Target, a DUF559 domain-containing protein from Pseudomonadota: MRREPTEAQAEIWSMVRGQRLGGLKFKRQEQLGDYIVDFVCFGSRLIVEADGSQHAESASDAVRDGWLQVQGFRVLRFWNNDILKNPEGVARVILDAAQPPLPNPSPTAGERQ

Starting antibody Fv: VH: QVQLQESGPGLVKPSETLSLTCTVSGFSIKRSDWHWVRQAPGKGLEWLGVINSKGRTFYNTPFTSRLTISVDTSKNQFSLKLSSVTAADTAVYYCARQIGSGFAHWGQGTLVTVSS VL: EIVLTQSPDFQSVTPKEKVTITCRASQSISYSLHWYQQKPDQSPKLLIKHAFILHSGIPSRFSGSGSGTDFTLTINSLEAEDAATYYCQQTFRFPYTFGQGTKLEIK

A model of the two together, with the target as the first chain:
């Protein structure tokens, strides 16, 4: 039986499909190694997960997240309730996390965002 | 309404095993990531480990040899066992439920004292 | 291990004032930082997720900002009931870690 997206997954897809969030290209239900992720932007190496406290495709898993991070991906997890009731806040986090780092003019800078 | 409640002995002798149970009501234990966090008297919060919805665990580095987190789905409970305890393990122990990234629900906490 | 360092450790504050607490991560954690309030003899209470998303039921005088390594919790008009210890937490990767805490007391 094919899995259908949750309401929260559909909301994230509505945010990002067709490059409508900052021109970012997201794919959904993409396989990375042995894992399937909810949404990924390869250009930004950003993974976004809807977390409703259930199961297989979207559940927290220390091995999965660790492997994805070793592959150079950032993983954002949002509670389904936050996605549905605060989509603008969730979209802001996704957009800001996906932007390339800005050049840092200070020699003491650690992060170039 | 989801509620978490820690239970277990409040006094444990050195070198023995500290054993606690978190009873979850109002929600299925199979549907979240469940954490143990402790707080020594007058100190900050220390994350101990997690059991996820698939039954996999991850333990904080100092505890990998002494800590076991397990689940009993028939009782809607998850448990902590910490072996070979010392006075340094005296703390209030909390169970917590992770939703997304935040720990949205916490038990009331239970003090466990390690003393001869 | 990702170390979170809060500042200040302790602050004596006056009602109605704006209060700022900082949390600095030993490496970039993007937006994966959350804030908790703990009153004496109580369990922690989630205030803010993902650096700036207010948790349901939390008063709007609380706000968060920052990303990467530098984060701020702000209480815009302090109330007496806000006397508590505040913790930041990262969930960027295991092991999850908490800051050492910032205790606010009312003058």
């Amino acid at each position: 039986m094919r899995r259908e997206p949750t309401e929260a997954q559909a909301e994230i897809w509505s945010m990002v499909r067709g490059q409508r969030l900052g021109g970012l290209k997201f794919k959904r239900q993409e396989q990375l190694g042995d894992y399937i992720v909810d949404f990924v932007c390869f250009g930004s190496r950003l993974i976004v997960e809807a977390d409703g406290s259930q199961h297989a495709e979207s559940a927290s898993d220390a091995v999965r997240d660790g492997w994805l991070q070793v592959q150079g991906f950032r993983v954002l997890r949002f509670w389904n309730n936050d996605i549905l009731k605060n989509p603008e806040g969730v979209a802001r986090v996704i957009l800001d996390a996906a932007q390339p780092p800005l050049p840092n003019p200070s020699p003491t800078a650690g992060e170039r965002q | 309404q989801v509620q978490l409640q820690e239970s277990g002995p409040g006094l444990v002798k050195p070198s023995e095993t500290l054993s606690l149970t978190c009873t979850v009501s109002g929600f299925s234990i199979k549907r979240s990531d469940w954490h143990w966090v402790r707080q020594a008297p007058g100190k900050g919060l220390e994350w101990l480990g997690v059991i996820n919805s698939k039954g996999r665990t991850f333990y904080n580095t100092p505890f990998t040899s002494r800590l076991t987190i397990s689940v009993d789905t028939s009782k809607n409970q998850f448990s902590l066992k910490l072996s070979s305890v010392t006075a340094a393990d005296t703390a209030v122990y909390y169970c917590a439920r992770q939703i997304g990234s935040g720990f949205a629900h916490w038990g009331q906490g239970t003090l466990v004292t390690v003393s001869s | 291990e990702i170390v979170l360092t809060q500042s200040p450790d302790f602050q004596s504050v006056t009602p109605k004032e704006k209060v700022t607490i900082t949390c600095r991560a030993s490496q970039s954690i993007s937006y994966s930082l959350h804030w908790y309030q703990q009153k004496p003899d109580q369990s922690p209470k989630l205030l803010i997720k993902h650096a700036f998303i207010l948790h349901s039921g939390i008063p709007s005088r609380f706000s968060g900002s920052g990303s990467g390594t530098d984060f701020t919790l702000t209480i815009n008009s302090l109330e007496a009931e806000d006397a508590a210890t505040y913790y930041c937490q990262q969930t960027f990767r295991f092991p999850y870690t908490f800051g050492q805490g910032t205790k606010l007391e009312i003058k």

The site spans the target's loop and helix from S53 to Q69, a strand carrying R74, R77, F78 and W79, and a helical surface that includes D82, R92, V93 and D96. Antibody residues are always marked heavy or light, and unmarked residues belong to the target. Numbering is sequential along each chain, not by an antibody scheme.

Every structure and outcome here is a computer prediction, and no binding has been measured. Each round makes a substitution in the parent, the best design so far.

What happens with heavy N52F, in CDR-H2?

It is predicted to impair binding. The asparagine only grazes target D61, and with phenylalanine the antibody cannot be placed reliably. A bulky ring may fit poorly beside this acidic loop, but there is no dependable structure to confirm that.

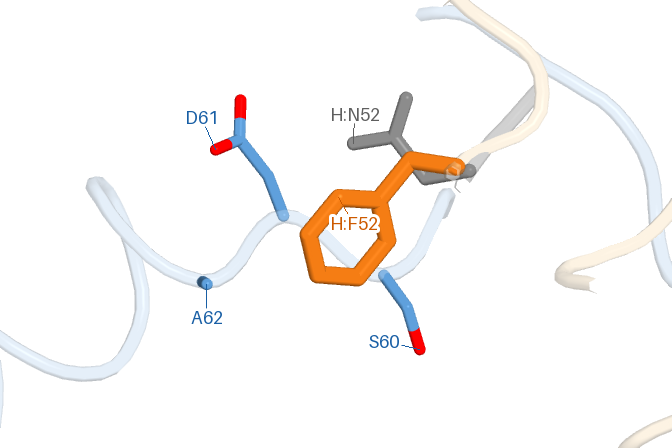
Heavy N52F overlaid on the parent's pose near target S60, D61 and A62, with the old side chain gray, the new one orange and target residues blue. These views use one predicted model apiece and draw its polar contacts as dashes; the text counts only contacts that most of the models share.

How does light F92D, in CDR-L3, fare?

The modelled interface improves, and this variant becomes the parent. Both residues hydrogen-bond to target Q69 through their backbone, so that contact does not explain the gain. Target R74 lies nearby, and its positive charge plausibly suits a carboxylate better than a phenyl ring.

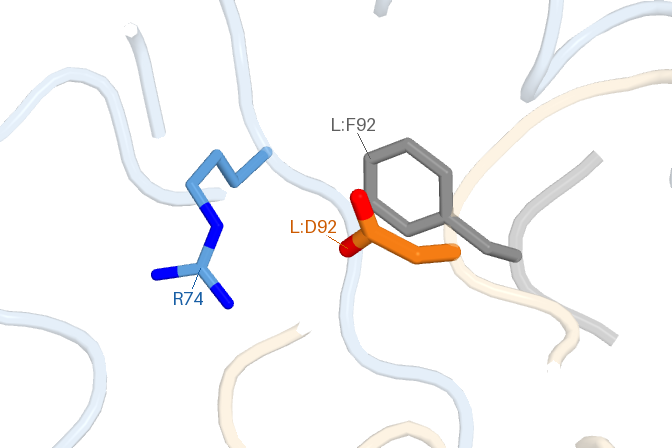
Light F92D beside target R74.

What does light F52W do in CDR-L2?

It is predicted to destabilize the complex severely. The phenylalanine rests against G89, R92 and V93 on a target helix, whereas the tryptophan variant has no trustworthy pose. The surface around a glycine lets a ring approach closely, and the larger indole may not fit the same space.

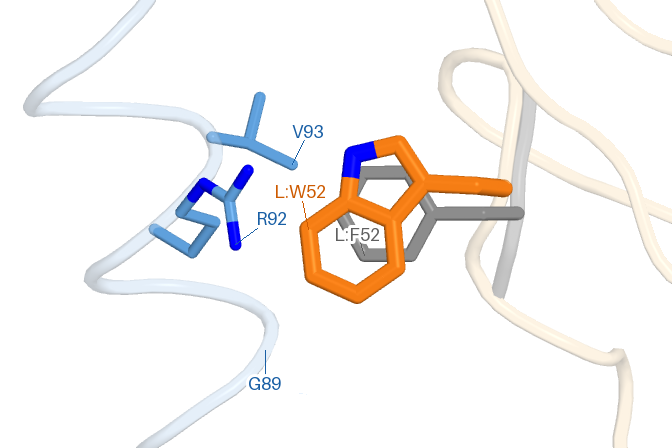
Light F52W with target G89, R92 and V93.

What follows from heavy D33S, in CDR-H1?

This substitution is predicted to improve binding and is carried forward. The aspartate hydrogen-bonds to the target's S60 to A62 segment, but holds its negative charge close to D61. Serine bonds to the backbone of S60 and A62 without that charge, so relief of repulsion is the likely benefit. Elsewhere, heavy S101 gains a backbone-to-backbone hydrogen bond with R77 and light S30 meets R74, although light R93 also comes near that like-charged arginine.

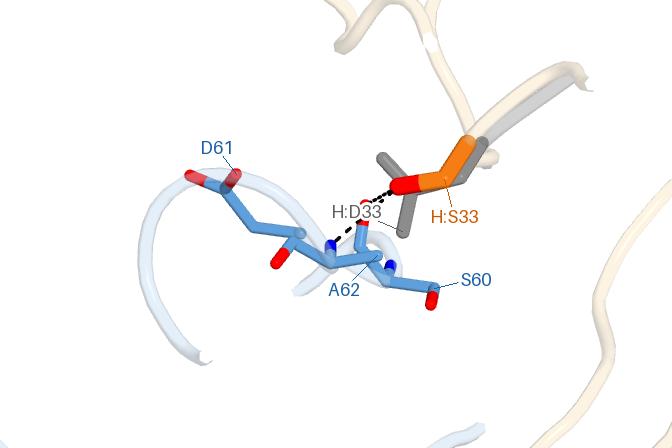
Heavy D33S with target S60, D61 and A62.

How does light D92E compare with the parent?

The modelled interface deteriorates, so aspartate stays. In the current parent, light D92 forms a salt bridge with target R74 as well as its backbone bond to Q69. Glutamate keeps both, but light S30 loses its contact with R74, and light R93 is no longer near that residue. The extra methylene may disturb the local fit even though the charge is unchanged.

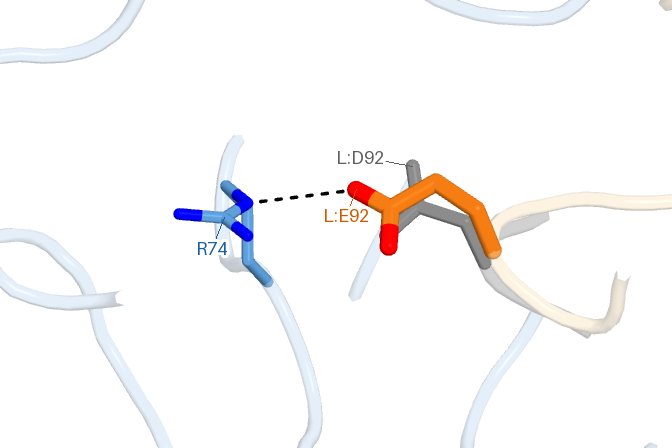
Light D92E beside target R74.

What is the effect of light S30N, in CDR-L1?

It is predicted to destabilize the complex. Asparagine touches target R74, as serine does, and adds a hydrogen bond to it, but the salt bridge between light D92 and R74 disappears. The new bond probably comes at the cost of a more valuable one.

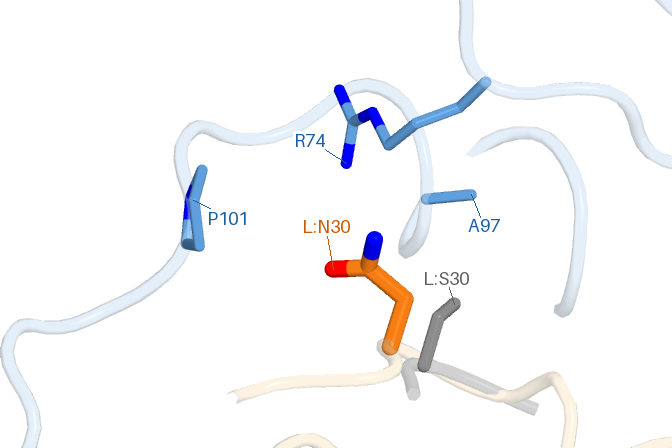
Light S30N with target R74, A97 and P101.

Where does light H50V, in CDR-L2, lead?

The modelled interface deteriorates sharply. Histidine lies against target F78 and hydrogen-bonds to the backbone of R77. Valine touches F78 and V93, but its side chain cannot make that bond, and the backbone pairing of heavy S101 with R77 is lost too. Added packing, including light I53 against F78 and D82, apparently does not make up for a looser hold on the strand.

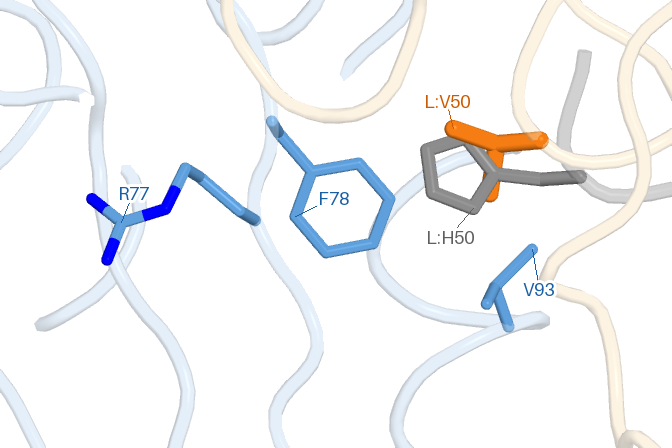
Light H50V with target R77, F78 and V93.

And light H50D, at the same position?

It is predicted to impair binding greatly. No reliable pose emerges, so the new contacts are unknown. Aspartate lacks the ring that meets F78 and would put a charge beside a hydrophobic patch. Taken with valine, this suggests that the position needs histidine's combination of flat shape and hydrogen bonding.

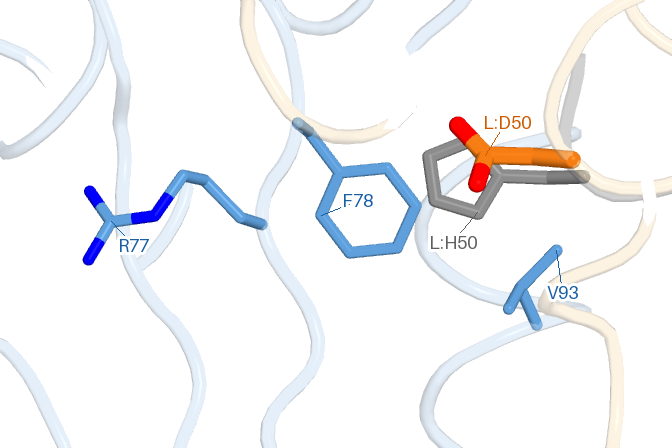
Light H50D overlaid on the parent's pose, with target R77, F78 and V93.

What comes of light I53P, also in CDR-L2?

Proline is predicted to destabilize the complex. The isoleucine only brushes target D82, N86 and V90, and proline makes no lasting contact. The antibody shifts, bringing heavy V50 and heavy F58 onto V63 while losing contacts from heavy S33 to S60, heavy I99 to W79 and heavy G100 to D51. Proline's constrained backbone may reshape the loop, with effects across the interface.

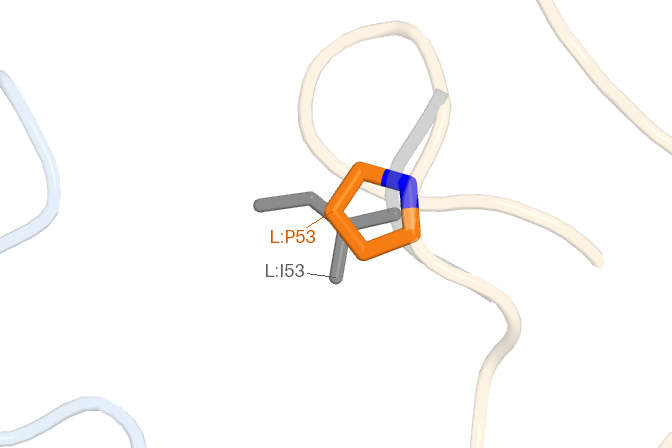
Light I53P, with the parent overlaid on the variant's pose.

How does the complex respond to light F52Y?

The modelled interface deteriorates. Of the phenylalanine's partners G89, R92 and V93, tyrosine keeps only R92, although light H50 now reaches V93 and light I53 reaches F78. As with tryptophan, enlarging the side chain seems to spoil a close fit against the helix.

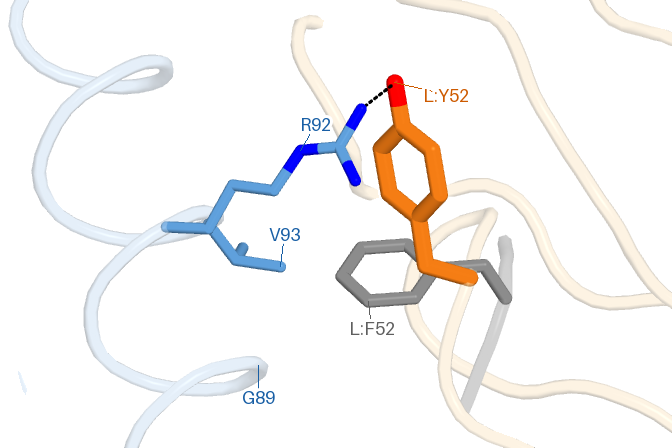
Light F52Y with target G89, R92 and V93.

What does heavy G102F do in CDR-H3?

It is predicted to stabilize the complex and joins the parent. Glycine has no persistent contact, whereas phenylalanine settles against target W79, which heavy I99 and light H55 also touch. Heavy S33 gains packing with A62, and heavy F58 with G66. The hydrogen bonds from light Y31 to D96 and light H50 to R77 are lost, as is the contact of light S30 with R74, but covering more of the tryptophan plausibly outweighs them.

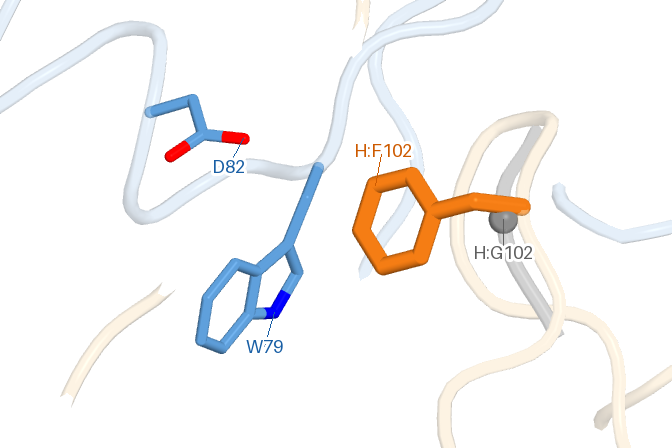
Heavy G102F with target W79 and D82.

What about heavy F58R, in CDR-H2?

This round is predicted to impair binding severely. The phenylalanine covers target V63 and G66, and the arginine variant cannot be positioned with confidence. That small nonpolar patch of helix probably offers little to a flexible, charged side chain.

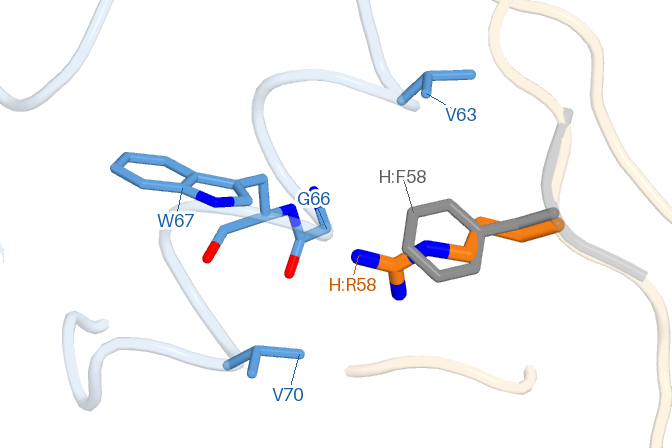
Heavy F58R overlaid on the parent's pose, with target V63, G66, W67 and V70.

How does heavy S32H, in CDR-H1, turn out?

Predicted binding is essentially unchanged, and the parent is kept. Serine scarcely reaches target S60, while histidine lies against it. However, heavy S33 loses its hydrogen bonds to S60 and heavy R56 leaves V63, so the gain and losses may cancel.

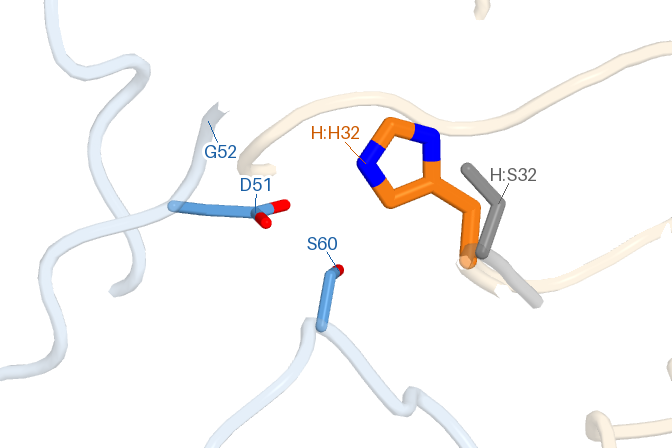
Heavy S32H with target D51, G52 and S60.

What results from heavy S101E, in CDR-H3?

The modelled interface deteriorates. Serine pairs its backbone with that of target R77. Glutamate instead uses its side chain to bond to the R77 backbone and rests against the arginine without forming a salt bridge. The main-chain pairing seems to be worth more than these replacements.

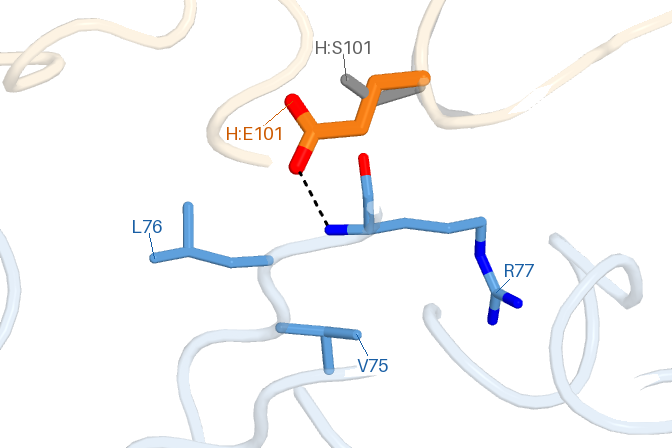
Heavy S101E with target V75, L76 and R77.

How does light I53Y fare?

It is predicted to destabilize the complex markedly. Where isoleucine skims D82 and N86, tyrosine presses against F78, D82 and V93 and hydrogen-bonds to the backbone of V90. The antibody moves, however, and loses the contacts of heavy R56 with V63, heavy S101 with R77 and light Y31 with R92. The large ring probably gains its local contacts by displacing the rest of the binder.

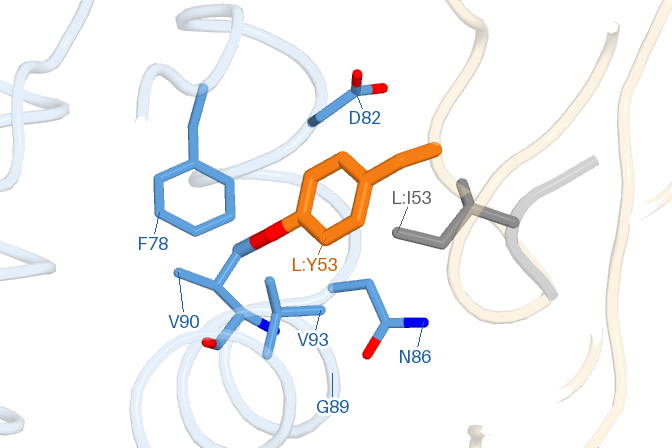
Light I53Y with target F78, D82, N86, G89, V90 and V93.

The best design of the series carries heavy D33S/G102F and light F92D: VH: QVQLQESGPGLVKPSETLSLTCTVSGFSIKRSSWHWVRQAPGKGLEWLGVINSKGRTFYNTPFTSRLTISVDTSKNQFSLKLSSVTAADTAVYYCARQIGSFFAHWGQGTLVTVSS VL: EIVLTQSPDFQSVTPKEKVTITCRASQSISYSLHWYQQKPDQSPKLLIKHAFILHSGIPSRFSGSGSGTDFTLTINSLEAEDAATYYCQQTDRFPYTFGQGTKLEIK

Its modelled interface improves greatly on the starting one, and the predicted structure is of moderate confidence.

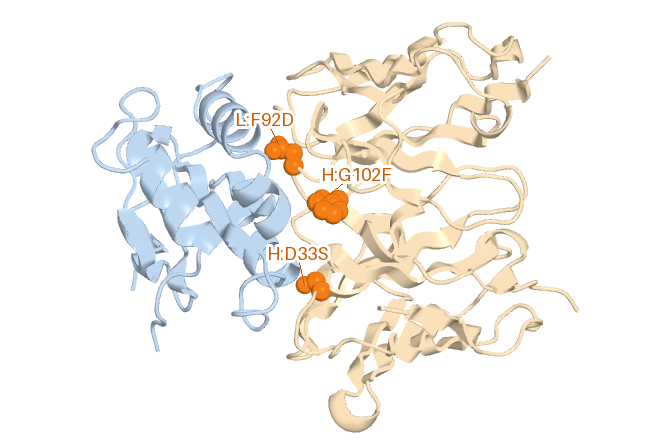
The whole final complex, with the target pale blue, the antibody pale orange and side chains that differ from the start as orange spheres.

Against this target, the predictions favor aromatic rings matched to its nonpolar patches: heavy F102 on W79, heavy F58 on V63 and G66, light H50 on F78, and light F52 on G89, R92 and V93. They favor small, neutral residues where the antibody meets the target's backbone, with heavy S33 at S60 and A62 and heavy S101 at R77. Complementary charges complete the site, with the short acid light D92 facing R74 and light K49, never varied here, facing D82.

The predictions argue against a negative charge beside D61, a bulky ring at heavy 52, arginine at heavy 58, and valine or aspartate at light 50. They also disfavor the larger side chains tried at light 30, light 52, light 92 and heavy 101. Light 53 is best left as isoleucine, since both proline and tyrosine shift the pose. An added contact has to be weighed against whatever it costs elsewhere in the interface.